Design review of a minibinder for a cyclophyllidean alpha N-terminal protein methyltransferase 1

The target was alpha N-terminal protein methyltransferase 1 from Cyclophyllidea, an order of tapeworms. The sequence used, which may be one domain of the protein, was: MLGGLTQVHWPDIDGSRYILARFVPSLRECALDCGAGIGRITKHLLLPHFTTVDMVEMTGKFLDASSAYIDRPNAERVGNRFCCALQDFTPPEGRYDIIWVQWVIGYLTLSATVEFLRRCVAGLRPCNSTATGTATDPVGQSVIVLKDNVFPDAKPDFDEAESSFMRTHDELLEVFRKAKLRVLLDERQTNMPSYICPIYAFVLVPQDE

The starting binder was a helical minibinder of 74 residues: SIIFELAVEKHEEVIELVKKSRKISALFNRTFRLFMLLVALYEDEGYDLTDEEREIVEEYIEELKEIIREARRQ

In silico complex, binder last:
């Protein structure tokens, strides 16, 4: 009956787990789930790997539902539940080993996305000055992960109002550049139903100054 | 449950429209957060929804109905 629904959740979570296996922060103390909804990603991805997970979601009733949705033992490790729109949200400074941003940037303008990502950088736990790593395998680096639908590069002839929040790959790269973020991963996700727009995952770190 | 069966029925209707219209595909993408909430509720709660969770599924159904109505205007 609901086979199409089950073909989205686990392929998505498994793909994200593979990202975590490759880009594990040296500390796994705190993660932020941006646009968390009822906590699907918090429950299935972040709580298994991090001591505390904070959630930010603008819709209060989704946060309220998260208390029942997340299993009671794990729910005690959910920290802050911020009821806030992402364009108005400032993450606590220096708190997060990972900030997870999934399926929400289509609801922000490009400029609001740049500003949001800049604020997220300030929320990342600072890199230890004695830690070393390479651009392709940074050890101990706190990261932003952005995972979202990516519209094909050749946009069709739509009404501009209807396509204004459909992001192309080039638009996202420009957003990352303006936010002074370096891209460690730029990967199309597979195993998703064909009716879903292509999904990309990006692992982002602050650009070296 | 009956609410999930209705959600699946409307979802399948919209999927067929998405295959035929890039405009409808764009409208479906705007509902994607509600779609992922439905997916989460189905996977973990199944048939025993709270009143709050039922309201979330009903919101998704109403968004799908609006997409279908917009497709009729095309």
């Amino acid at each position: 009956m609901l086979g199409g629904l089950t073909q989205v959740h686990w392929p998505d979570i498994d793909g994200s787990r593979y990202i975590l296996a490759r880009f594990v922060p040296s500390l796994r103390e705190c993660a932020l789930d941006c646009g968390a909804g009822i906590g699907r990603i918090t429950k299935h991805l972040l709580l298994p790997h991090f001591t505390t997970v904070d959630m930010v979601e603008m819709t209060g009733k989704f946060l309220d539902a998260s208390s029942a949705y997340i299993d009671r033992p794990n729910a005690e490790r959910v920290g802050n539940r911020f009821c806030c729109a992402l364009q108005d949200f400032t993450p606590p400074e220096g708190r997060y080993d990972i900030i997870w941003v999934q399926w929400v940037i289509g609801y922000l303008t490009l400029s609001a996305t740049v500003e949001f990502l800049r604020r997220c950088v300030a929320g990342l736990r600072p890199c230890n000055s004695t830690a070393t790593g390479t651009a392709t395998d940074p050890v101990g680096q706190s990261v932003i992960v952005l995972k979202d639908n990516v519209f094909p590069d050749a946009k069709p002839d739509f009404d501009e109002a209807e396509s204004s929040f459909m992001r192309t790959h080039d638009e996202l790269l420009e957003v990352f550049r303006k936010a002074k973020l370096r891209v460690l991963l730029d990967e199309r996700q597979t195993n998703m139903p064909s009716y879903i727009c292509p999904i990309y995952a990006f692992v982002l770190v602050p650009q070296d100054e | 449950s009956i609410i999930f069966e209705l959600a699946v029925e409307k979802h399948e209707e919209v999927i067929e429209l998405v295959k035929k219209s890039r405009k409808i595909s764009a409208l479906f993408n705007r509902t994607f957060r509600l779609f992922m909430l439905l997916v989460a509720l189905y996977e973990d709660e199944g048939y025993d929804l709270t009143d709050e969770e039922r309201e979330i599924v009903e919101e998704y159904i109403e968004e799908l109905k609006e997409i279908i109505r917009e497709a009729r205007r095309q």

The target's site ran from an N-terminal patch (L2, L5, V8), past G37, I38, F62 and the aromatic W103 and Y107, to loops carrying F151, F158 and Y195. The binder's second helix made most of the contacts, with its first helix reaching target Y195 and its third reaching target K61 and F62. All complexes were modelled, so every structure and outcome here is a prediction rather than a measurement. Swaps always refer to the binder, and each design was built on and compared with the incumbent, the best design so far.

The first design combined F35L, Y42W, E43V and D44N, and the modelled interface deteriorated. On the binder's second helix, F35 had rested against target L5 and V8, whereas leucine only grazed L5. Tryptophan kept target L2 but lost T6, valine gave up a hydrogen bond to target W10, and asparagine reduced a salt bridge with target K43 to a hydrogen bond. Any of these losses could have contributed.

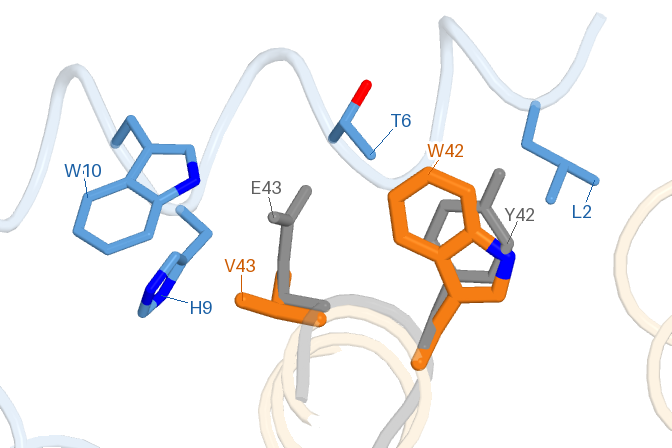
Y42W and E43V beside target L2, T6, H9 and W10, with old side chains gray, new ones orange and target residues blue. Throughout, dashed lines are the polar contacts of just the one model drawn; the text goes by what most predictions agree on, which may be fewer bonds.

The pair R33F and E52Q was predicted to destabilize the complex. Binder R33 had formed a salt bridge with target E57 and a hydrogen bond to the backbone of G35. Phenylalanine lay against target G37, F62 and Y107 but could supply neither polar bond. Since binder position 52 stayed peripheral, the arginine was the likelier loss.

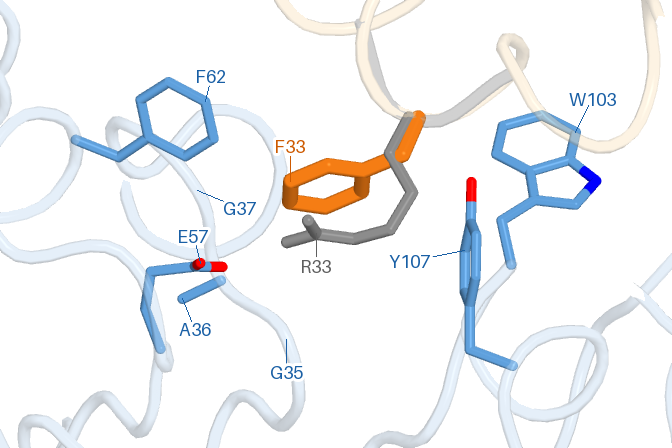
R33F among target G35, A36, G37, E57, F62, W103 and Y107.

With K23Q and E52L, the predicted effect was about neutral. Glutamine lost the lysine's contact with target E162, while leucine on the third helix settled against target K61, D64 and A65. The gain and loss may have cancelled, or both may have been minor. The starting design remained the incumbent.

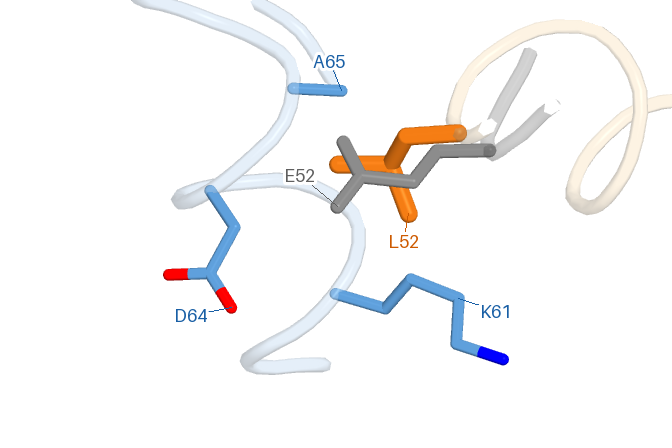
E52L next to target K61, D64 and A65.

R22W, K23N, R33W and E59Q together had a strongly negative predicted effect. No reliable binding arrangement emerged, so only the old contacts could be read. The swaps removed four binder charges, including the partners of target E57 and K61, which plausibly left too little polar anchoring.

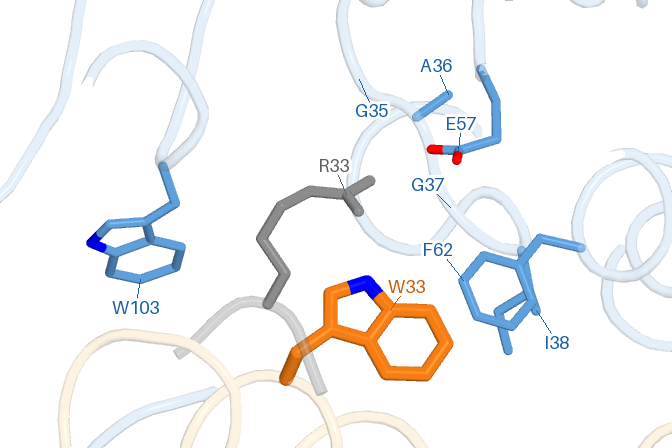
R33W with target G35, A36, G37, I38, E57, F62 and W103.

Next came F4Y, V8Q, R22L and E52V, which were predicted to destabilize the complex severely. The binder's placement became uncertain. Its V8 had touched target L2 and its R22 had touched target F158, while F4 and E52 had contributed little. Those few contacts did not explain so large a decline.

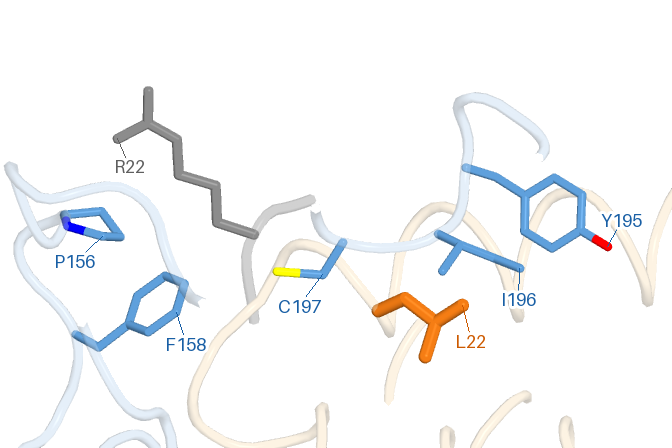
R22L near target P156, F158, Y195, I196 and C197, with the variant laid onto the earlier design's pose.

For K23R, N29Q, M36D and Y42E, the modelled interface deteriorated sharply, again without a dependable pose. Binder M36 had sat among target V8, R40 and W103, and binder Y42 against target L2 and T6. A short, charged aspartate is a poor substitute for methionine in such surroundings, making M36D a reasonable but unproven suspect.

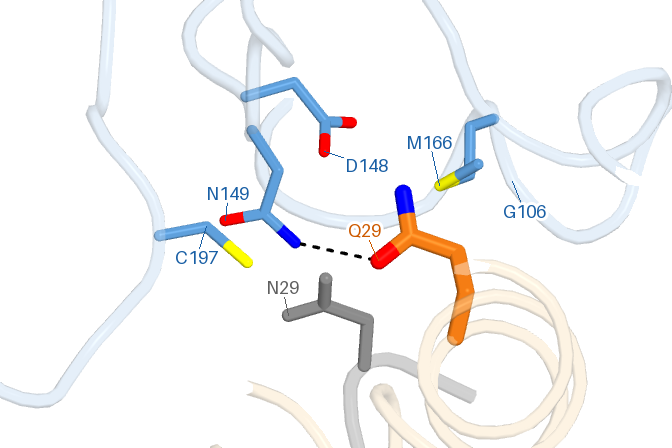
N29Q with target G106, D148, N149, M166 and C197.

The set K23S, L41S, E45R and E52K also had a large negative predicted effect. The model could not place the binder with confidence. Serines replaced side chains that had met target E162 and I38, and two glutamates at the margin became positive. Lost nonpolar contact and altered charge were both possible causes.

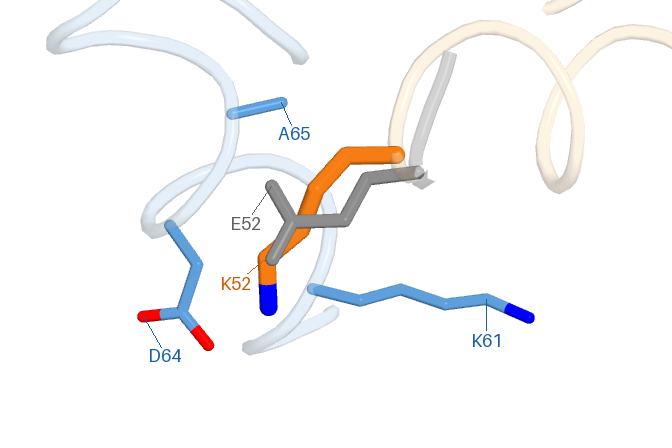
E52K beside target K61, D64 and A65.

L37M with E43K was predicted to stabilize the complex, and this design became the incumbent. Methionine touched the same target residues as leucine, G37, I38 and F62, and its flexible chain may have fitted them more comfortably. The new lysine lost the glutamate's contacts with target H9 and W10, while binder Y47 gained target L2. The contacts alone did not show which swap helped.

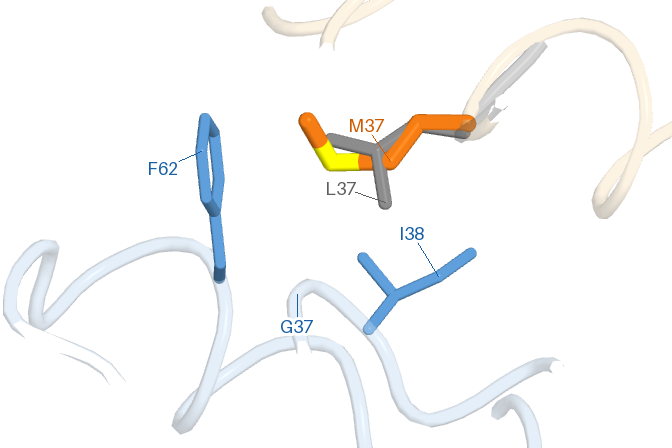
L37M against target G37, I38 and F62.

Under F28L and E45L, the modelled interface deteriorated greatly. No trustworthy pose was obtained. Binder F28 had leaned on target Y195, whereas E45 had only brushed target A68 and Y69. Losing an aromatic partner for Y195 was the more obvious explanation, though the swaps were not separated.

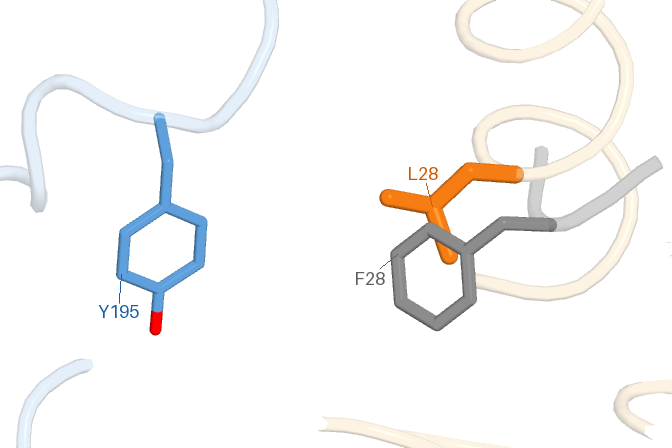
F28L beside target Y195.

The design with A26S and V39L was predicted to destabilize the complex substantially. Serine lost the alanine's contact with target F158, and leucine traded target H9 for V8 while keeping L5. Binder H11 and F28 also both came away from target Y195, suggesting that these modest swaps disturbed how the helices were seated.

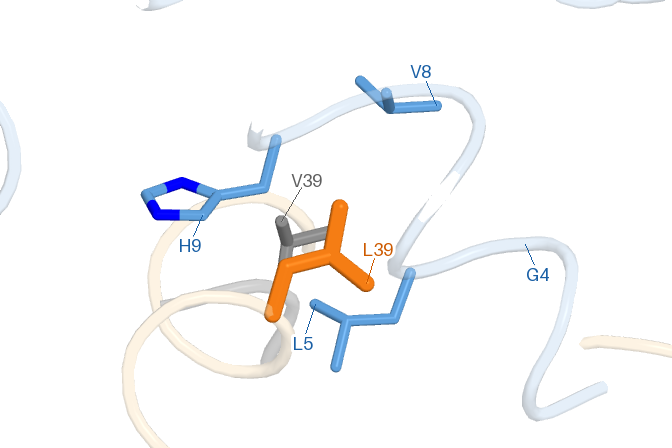
V39L with target G4, L5, V8 and H9.

N29Q, F32M, L34I and Y42R had a positive predicted effect, and all four were carried forward. In the incumbent, binder N29 had hydrogen-bonded to target N149 and the backbone of F165. The longer glutamine instead bonded to the backbone of target Y195 and C197 and lay against F151, I196 and C197. Methionine preserved the phenylalanine's contacts with target W103 and I196, isoleucine stayed marginal, and arginine lost the tyrosine's hold on the target's N-terminal patch. Q29 looked the likeliest contributor, although it had not rescued the earlier design containing M36D.

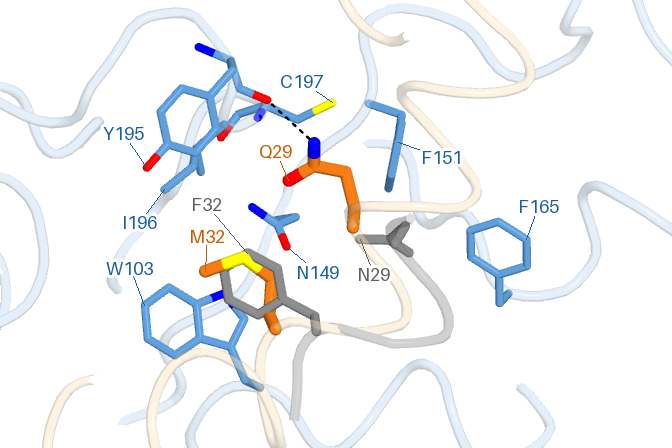
N29Q and F32M among target W103, N149, F151, F165, Y195, I196 and C197.

When M37Y and E59V were introduced, the modelled interface deteriorated. Tyrosine kept the methionine's neighbours and added hydrogen bonds to the backbone of target G35 and G37, but valine gave up the salt bridge with target K61. Either that loss outweighed the new bonds or the rigid ring fitted less well.

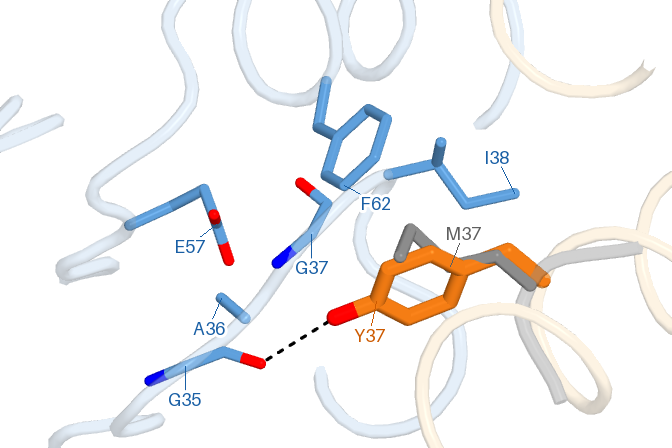
M37Y with target G35, A36, G37, I38, E57 and F62.

R22K, A26Y, L38F and K43I were predicted to stabilize the complex, giving a new incumbent. Tyrosine extended beyond the alanine's reach, losing target F165 but adding F151, P152 and C197 to F158 and M166. Phenylalanine reached target L5 where leucine had made no lasting contact, and isoleucine met target L5 and T6 in place of L2. Lysine lost the arginine's salt bridges with target D153 and D157. Broader hydrophobic contact at both ends of the site probably outweighed that loss.

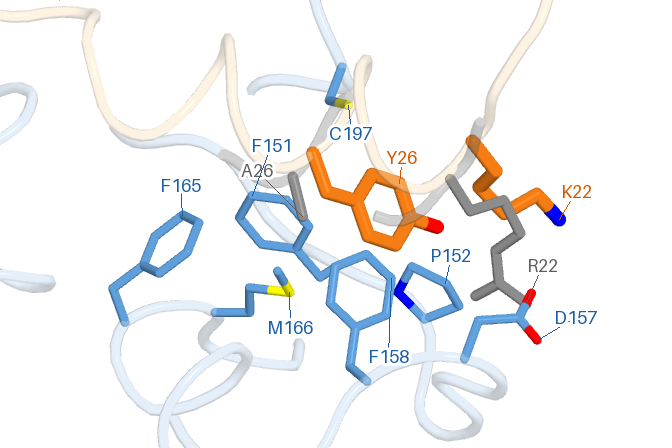
A26Y and R22K near target F151, P152, D157, F158, F165, M166 and C197.

For H11F, Y26I, Q29N and E45D, the predicted effect was negative. The pose shifted, and binder positions 11, 15 and 18 all left target Y195. Isoleucine lost the tyrosine's hydrophobic cluster, asparagine bonded to target Y107 and F165 in place of Y195 and C197, and aspartate lost target Y69. Loosening the hold on these loops likely mattered, though the shift obscured individual effects.

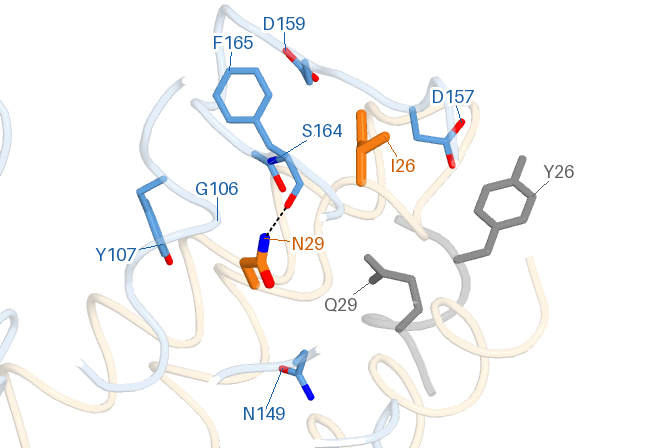
Q29N and Y26I with target G106, Y107, N149, D157, D159, S164 and F165, with the old binder laid onto the new pose.

The swaps I15W, Q29Y, M36W and D44A were predicted to destabilize the complex heavily. The binder adopted a different pose. Position 15 lost target Y195, position 29 moved toward target W103 and Y107, and position 36 exchanged target V8, R40 and W103 for L5. Alanine could not keep the aspartate's bonds to target K43, H44 and Y69. Three larger rings may have been more than the earlier arrangement could accommodate.

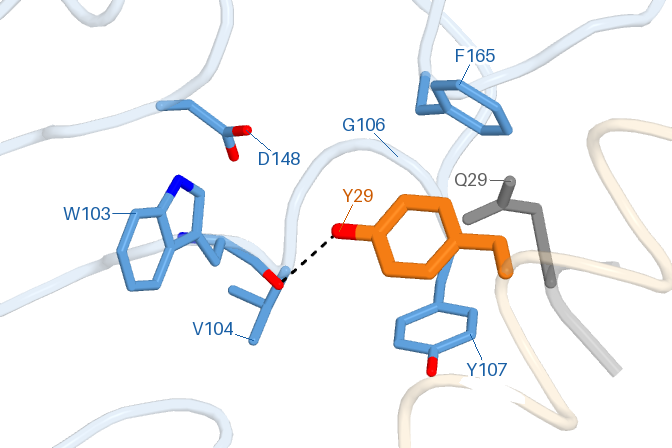
Q29Y with target W103, V104, G106, Y107, D148 and F165, with the old binder laid onto the new pose.

The best design overall was the one that introduced R22K, A26Y, L38F and K43I. Relative to the start it carried R22K, A26Y, N29Q, F32M, L34I, L37M, L38F, Y42R and E43I, and its confidently modelled interface was greatly improved. Its sequence was: SIIFELAVEKHEEVIELVKKSKKISYLFQRTMRIFMMFVALRIDEGYDLTDEEREIVEEYIEELKEIIREARRQ

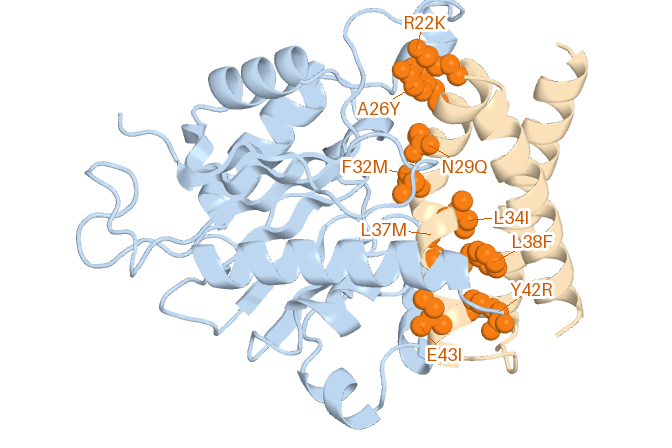
The whole final complex, with the target pale blue, the binder pale orange and side chains that differ from the start as orange spheres.

Because swaps always came in groups, the preferences for this target are inferences. At the target's loops, the predictions favored a large aromatic at binder position 26 against target F151, P152 and F158, and a glutamine at 29 to reach the backbone of target Y195 and C197. They also favored keeping binder H11, I15 and F28 around target Y195. In the centre, flexible methionines at binder positions 32, 36 and 37 suited target W103, I38 and F62, while binder F35, F38, V39 and I43 gave nonpolar cover around target L5.

The favored polar anchors were binder R33 with target E57 and G35, binder D44 with target K43, H44 and Y69, and binder E59 with target K61. Binder position 52 showed no clear preference. The predictions argued against removing those anchors, pulling away from target Y195, placing an acid or a bulky ring at binder position 36, or treating extra hydrogen bonds as sufficient evidence of a better design.